Reshaping a nanobody against an HMA domain

The surface this nanobody covers is mostly beta strand, along with a few loop residues and a small piece of helix. It belongs to an HMA domain-containing protein from Rhodobacterales, and it mixes hydrophobic side chains with polar ones.

The target: MKTLMIFSVPKMTCGHCISAIEKGIKAKGPSAVIATDLDLYLVTVQSTLEQAAVRQTIVDAGYDASVA

The starting nanobody: QVQLQESGGGLVQAGGSLRLSCAASGHTSSILAMGWFRQAPGKEREFVGAIVWSNGLTSYADSVKDRFTISRDNAKNTVYLEMNNLKPEDTAVYYCAANDRPTSNVEVEEEYDYWGQGTQVTVSS

A model of the two together, with the target as the first chain:
């Protein structure tokens, strides 16, 4: 079951940040679809991974992440 | 705040098609996702599909996957639900909803604070 999630990642400021986040998520869930928005500081993830695992992966890449 | 207005509901024969519209007004720049939900008589309201505003990613309930398509027109602040190969089981009041905050799951109706009044879709056999 894939879930579509939207995270706030306020310190995501560059393309290297995006690559690190995408690689981290894909390593745990290879079928994940990830879209990022540097203007709004949002990361959208569609994946079978649970929200907590996706959030932790973003945190492990060095960026605070939250959902409402 | 955000106001939502659905339109396009009606009576259609099984196998037919219908397109619903949801026009958003007010503080529309805050919208992160738009969702469609439906409620048949005597049933709880259920998720139909959603679209993330900034990137166009969509999610659909399994029961409507491959038959329904959500699209958006950002210039008009409008989302559409194109329903094809309609079945009597699709008969319901269809609601448009808007989400303005990060969320762990766009399918959860509690994540949506703004709702339209609903539009009736009736599919005859």
């Amino acid at each position: 079951m894939k879930t579509l999630m939207i995270f706030s990642v306020p310190k995501m400021t560059c393309g290297h940040c995006i690559s690190a986040i995408e690689k981290g998520i894909k390593a745990k869930g290879p079928s994940a679809v990830i879209a990022t928005d540097l203007d709004l500081y949002l990361v959208t993830v569609q994946s079978t991974l649970e929200q907590a695992a996706v959030r932790q992966t973003i945190v492990d890449a060095g960026y605070d992440a939250s959902v409402a | 705040q955000v106001q939502l207005q659905e339109s396009g509901g009606g009576l259609v024969q099984a196998g037919g098609s219908l397109r619903l519209s949801c026009a958003a007004s007010g503080h529309t720049s805050s919208i992160l996702a738009m969702g469609w939900f439906r409620q048949a008589p005597g049933k709880e309201r259920e998720f139909v599909g959603a679209i993330v505003w900034s990137n166009g990613l969509t999610s659909y309930a399994d029961s409507v996957k491959d038959r329904f398509t959500i699209s958006r027109d950002n210039a008009k602040n409008t989302v559409y639900l194109e329903m094809n190969n309609l079945k009597p089981e699709d008969t319901a009041v269809y609601y448009c909803a808007a989400n303005d905050r990060p969320t762990s799951n766009v399918e959860v109706e509690e994540e949506y604070d703004y709702w339209g009044q609903g539009t009736q879709v009736t599919v005859s056999s």

Nothing here is measured in a lab: both the structures and the verdict on each change come from computer prediction. Residues are numbered sequentially along each chain, not by an antibody scheme. Each design is built on, and compared with, the best one so far, called the template.

S54I+S104D+V106I gives a much poorer predicted binder. In the template, CDR2's Ser54 grazes target Asp37 and Leu40. In CDR3, Ser104 rests on target Gln51, while Val106 lies against target Leu4 and Ile6 and pairs backbones with Leu4. The variant has no reliable docking position, so its contacts cannot show which change is responsible.

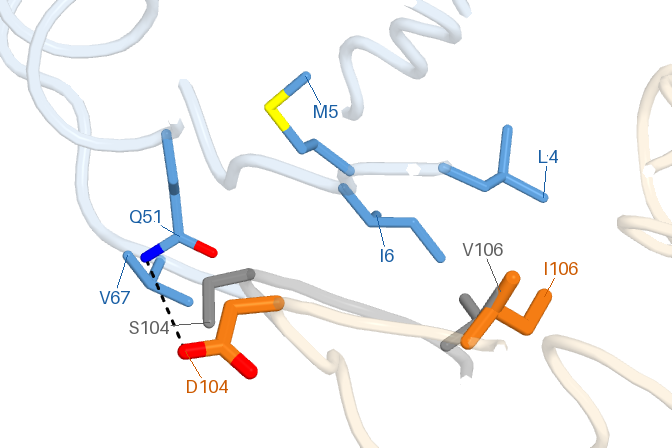
S104D and V106I near target Leu4, Ile6 and Gln51, with old side chains in gray, new ones in orange and target residues in blue. Dashes in these pictures mark polar contacts in a single prediction; some don't hold up in repeat predictions, and the text doesn't count them.

S54L+S59T is also a much poorer predicted binder. It puts a hydrophobic side chain beside the target's acidic Asp37 and adds a methyl group to CDR2's Ser59, which sits against target Leu4. Either could be unwelcome, and the model cannot place the nanobody with confidence.

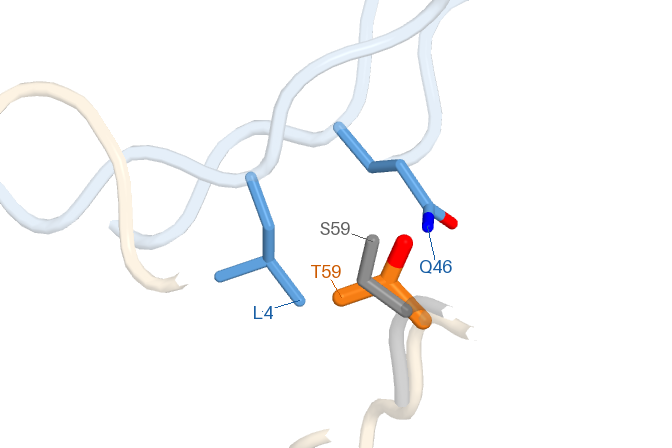
S59T beside target Leu4 and Gln46.

S54N makes a better predicted binder and becomes the template. Where serine only brushed target Asp37, asparagine hydrogen bonds to it. The longer side chain probably brings a hydrogen-bond donor within reach of the carboxylate. The gain comes even though the binder's Val106 loses its contact with target Ile6.

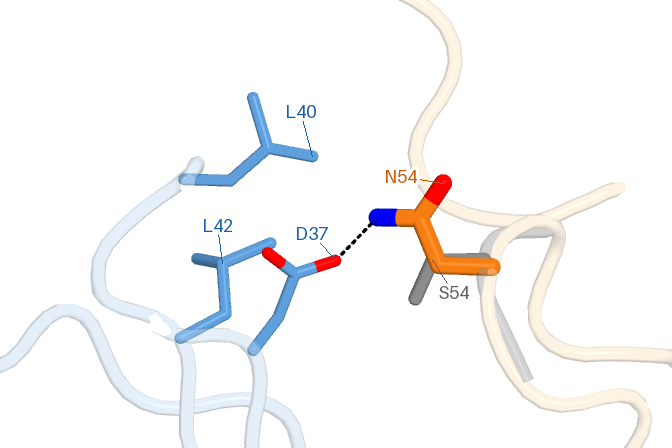
S54N with target Asp37, Leu40 and Leu42.

With S59W, the nanobody is a much poorer predicted binder. The small serine against target Leu4 becomes a bulky indole, and no convincing complex emerges. As this is the only change, a lack of room at position 59 is a reasonable inference.

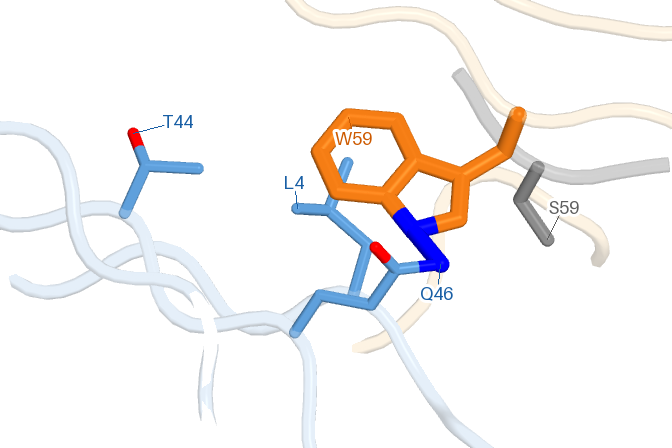
S59W near target Leu4, Thr44 and Gln46.

N54G yields a poorer predicted binder. The hydrogen bond to target Asp37 disappears, and glycine makes no lasting contact in its place. That supports the idea that the asparagine helps through its amide group.

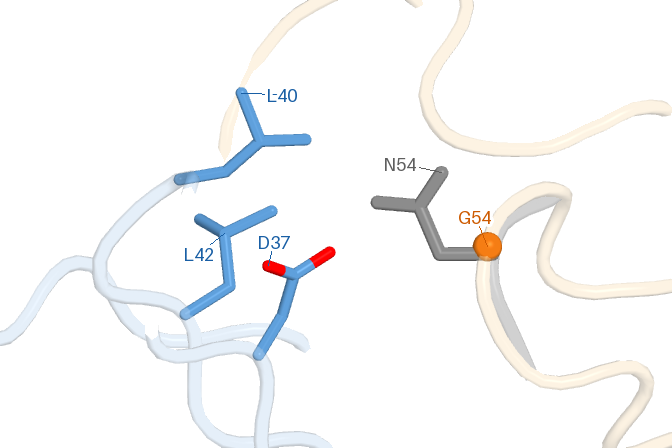
N54G alongside target Asp37, Leu40 and Leu42.

L57S+P102F comes out a much poorer predicted binder. CDR2's Leu57 covers target Leu4, Val33 and Thr44. CDR3's Pro102 nestles against target Phe7, Ser8 and Val67 and shares a backbone hydrogen bond with Ala68. Serine gives up hydrophobic surface and phenylalanine replaces a compact, rigid ring, but with no dependable model of the complex, their effects cannot be separated.

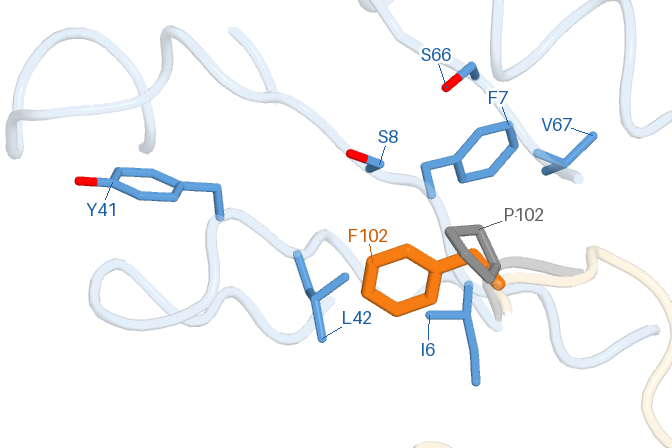
P102F, overlaid on the template's pose, among target Phe7, Ser8 and Val67.

M34R+L57I+N99L is a better predicted binder, and all three changes carry forward. The binder's Ile57 keeps leucine's contacts with target Leu4, Val33 and Thr44 and also reaches Gln46. Positions 34 in CDR1 and 99 in CDR3 make no consistent target contact before or after. Isoleucine may fit the strands more closely, or the other two may influence loop shape, so the credit stays with the group.

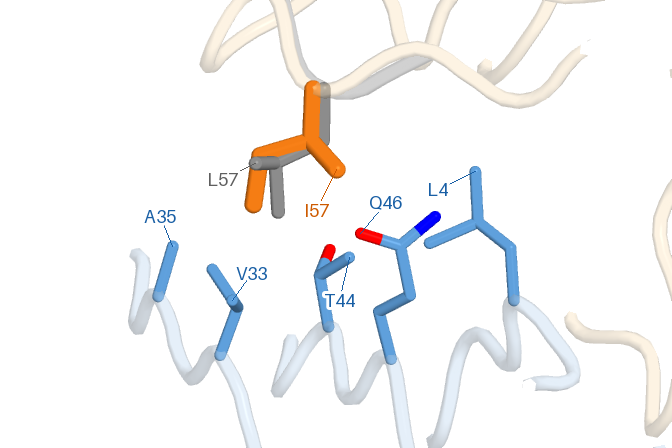
L57I against target Leu4, Val33, Thr44 and Gln46.

L32G+S59I+V106W produces a much poorer predicted binder. Glycine removes the CDR1 side chain that lies on target Ile6 and Leu42, while the other changes enlarge two residues that touch target Leu4. The variant finds no trustworthy pose, and lost packing and crowding are both plausible causes.

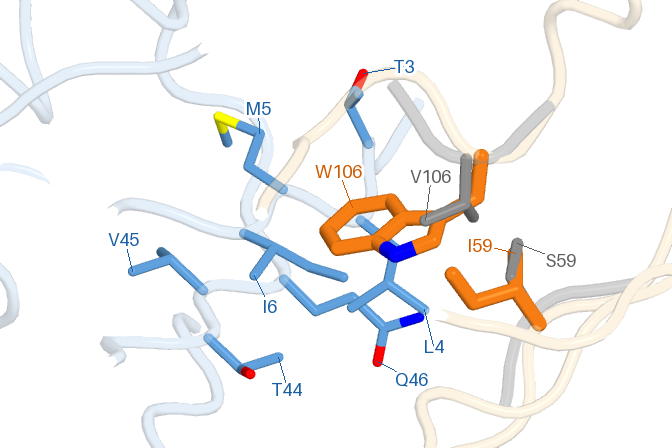
V106W and S59I, overlaid on the template's pose, around target Leu4, Ile6 and Thr44.

N54S+P102G is a much poorer predicted binder as well. The binder's Ser54 loses the hydrogen bond to target Asp37, undoing the earlier gain. Gly102 only skims target Ile6, Val67 and Ala68, without proline's packing or backbone bond, and may leave CDR3 floppier. Elsewhere, the binder's Ile57 leaves target Val33 and its Thr103 stops packing against Ile6. New contacts from its Val106 and Glu107 evidently do not compensate.

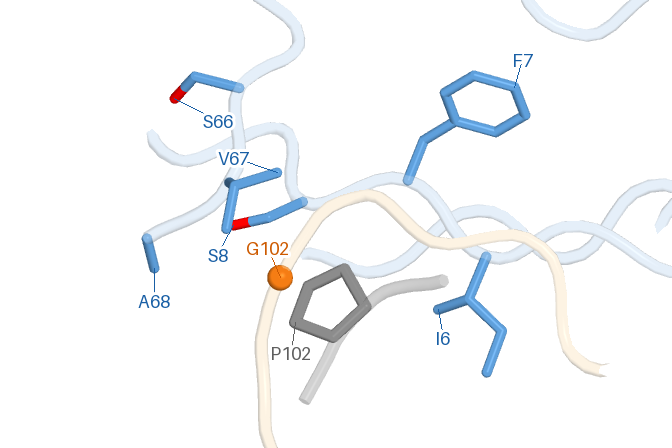
P102G near target Ile6, Phe7, Val67 and Ala68.

S104G+N105S gives a better predicted binder and takes over as the template. Both CDR3 residues shrink, and their contacts with target Gln51 and Thr3, respectively, fade to light touches. Their neighbors gain: Val106 returns to target Ile6, and Glu107 settles against Thr3 and hydrogen bonds to the backbone of Leu4. A smaller, more flexible turn may let the loop lie closer to the strand. The same gains appeared with N54S+P102G, though, so they seem to help only when the rest of the interface holds.

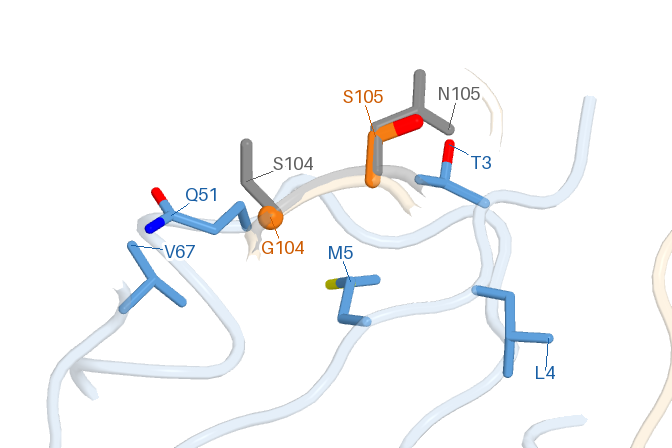
S104G and N105S beside target Thr3, Leu4 and Gln51.

S59Y leaves the nanobody a much poorer predicted binder. Like tryptophan, tyrosine replaces the serine against target Leu4 with a large ring, and no confident placement follows. Keeping a hydroxyl group is not enough, which again points to size.

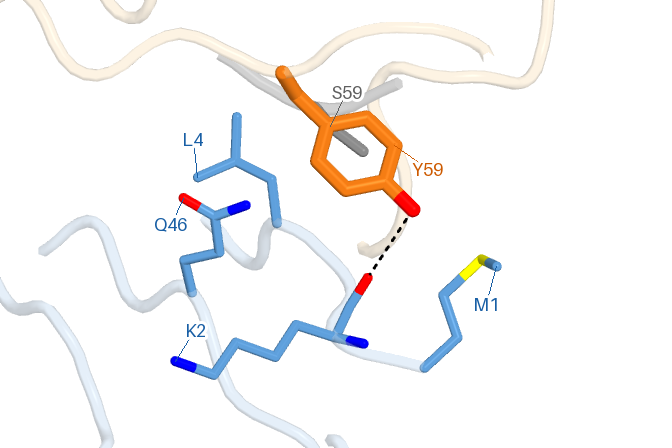
S59Y near target Lys2, Leu4 and Gln46.

L32W+T103I results in a much poorer predicted binder. Both positions touch target Ile6: Leu32 through its side chain, which also meets Leu42, and Thr103 through packing and a backbone hydrogen bond. The larger replacements might crowd this spot, but the docking is too uncertain to tell.

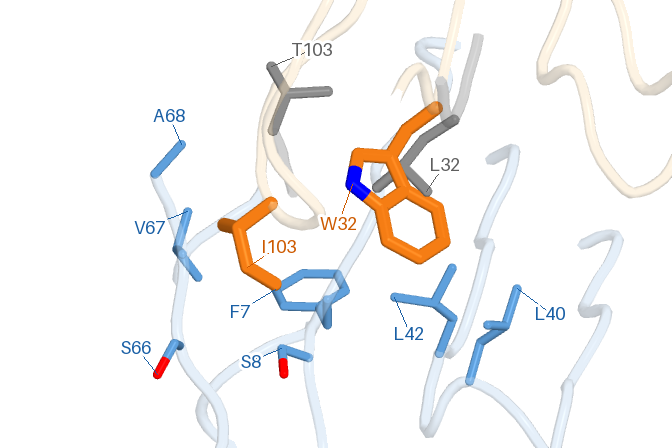
T103I and L32W with target Phe7, Leu42 and Val67.

I57Y+P102A+G104F is another much poorer predicted binder. It swaps the isoleucine on target Leu4 and Val33 for an aromatic, removes the proline ring from target Phe7 and Val67, and puts phenylalanine where glycine passes close to target Met5 and Gln51. No credible pose remains to help assign the blame.

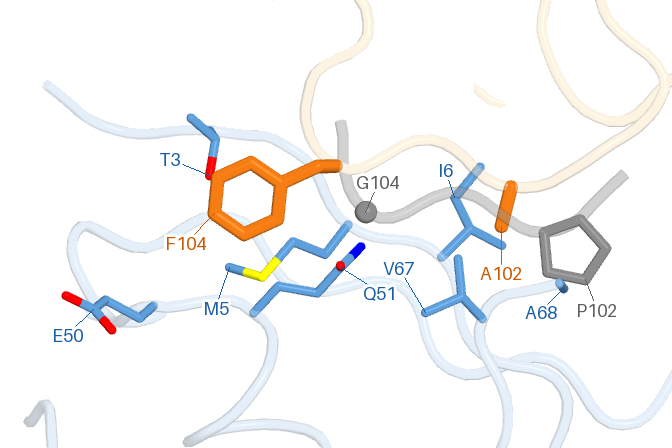
P102A and G104F near target Met5, Gln51 and Val67.

I57Q+E107I makes a much poorer predicted binder. The binder's Gln57 still touches target Leu4, but trades packing on Val33 for hydrogen bonds to that residue's backbone and to Thr44. Its Ile107 keeps target Thr3 and loses Leu4, hydrogen bond included. Meanwhile the binder's Ser105 gains a hydrogen bond to target Thr3, and its Asn55 slips off Ala35. New hydrogen bonds do not guarantee a gain, perhaps because polar groups must give up water to form them.

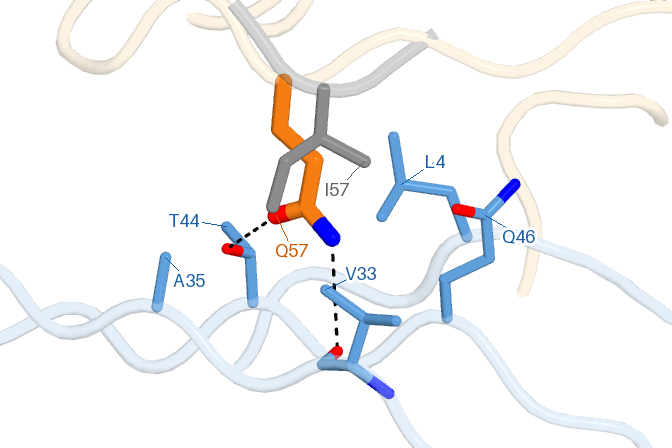
I57Q with target Leu4, Val33 and Thr44.

T103S is about as good a predicted binder as the template, which stays in place. Serine keeps the backbone hydrogen bond with target Ile6 and loses the packing against it. Threonine's methyl group therefore seems dispensable, and the backbone pairing is probably what matters.

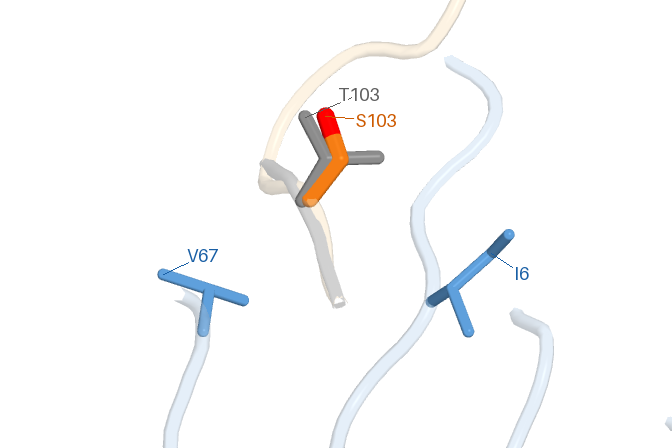
T103S next to target Ile6 and Val67.

I57W+T103I+E107H turns out a much poorer predicted binder. The binder's Trp57 spreads beyond target Leu4 and Val33 onto Ile34, Ala35 and Thr44, while its His107 keeps Thr3 but loses Leu4. Its Ile103 abandons target Ile6 for a patch including Phe7, Gln51 and Val67. The binder's Gly104 now pairs with target Ile6 and its Pro102 with Ser8, suggesting that CDR3 has slid along the strand. In CDR2, Asn54 picks up target Leu42, but Asn55 loses Ala35 and Thr58 loses its hydrogen bond to Gln46. The bigger side chains touch more of the target, apparently at the cost of the original fit.

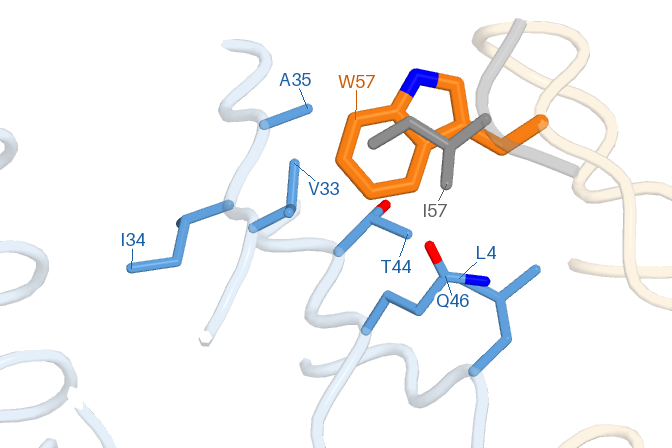
I57W over target Leu4, Val33, Ala35 and Thr44.

The best design overall carries M34R+S54N+L57I+N99L+S104G+N105S. It is a much better predicted binder than the starting nanobody, with a confidently modelled interface.

Its sequence: QVQLQESGGGLVQAGGSLRLSCAASGHTSSILARGWFRQAPGKEREFVGAIVWNNGITSYADSVKDRFTISRDNAKNTVYLEMNNLKPEDTAVYYCAALDRPTGSVEVEEEYDYWGQGTQVTVSS

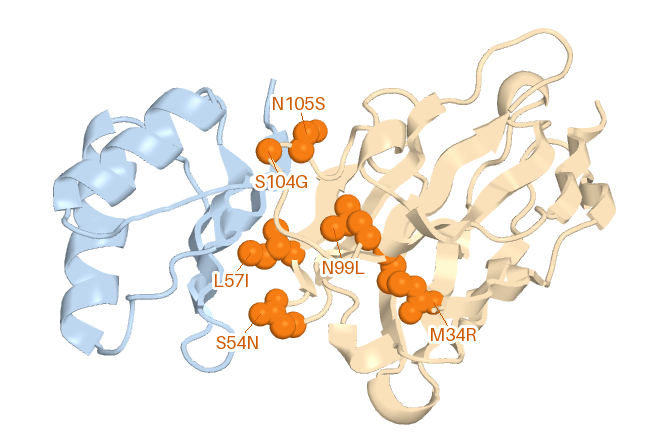
The final complex, with the target in pale blue, the binder in pale orange and the side chains that differ from the start as orange spheres.

The predictions favor a binder that covers target Leu4 and Ile6 with medium-sized aliphatic side chains, here Leu32, Val52, Ile57 and Val106, and pairs its CDR3 backbone with the target's. The binder's Pro102, Thr103 and Val106 make those backbone bonds to target Ala68, Ile6 and Leu4, and its Glu107 adds a bond to Leu4. Serine serves about as well at 103, and the small pair Gly104 and Ser105 is preferred. In CDR2, the predictions favor asparagine at 54 facing target Asp37 and serine at 59, while Asn55 and Thr58 hydrogen bond to target Thr44 and Gln46.

The clearest things to avoid are an aromatic ring at binder position 59 and the loss of the amide at 54. Every design that replaces Leu32, Pro102, Val106 or Glu107, or puts a polar or aromatic residue at 57, is also a much poorer predicted binder, although each carries other changes too. On this surface, the predictions reward close fit over added bulk.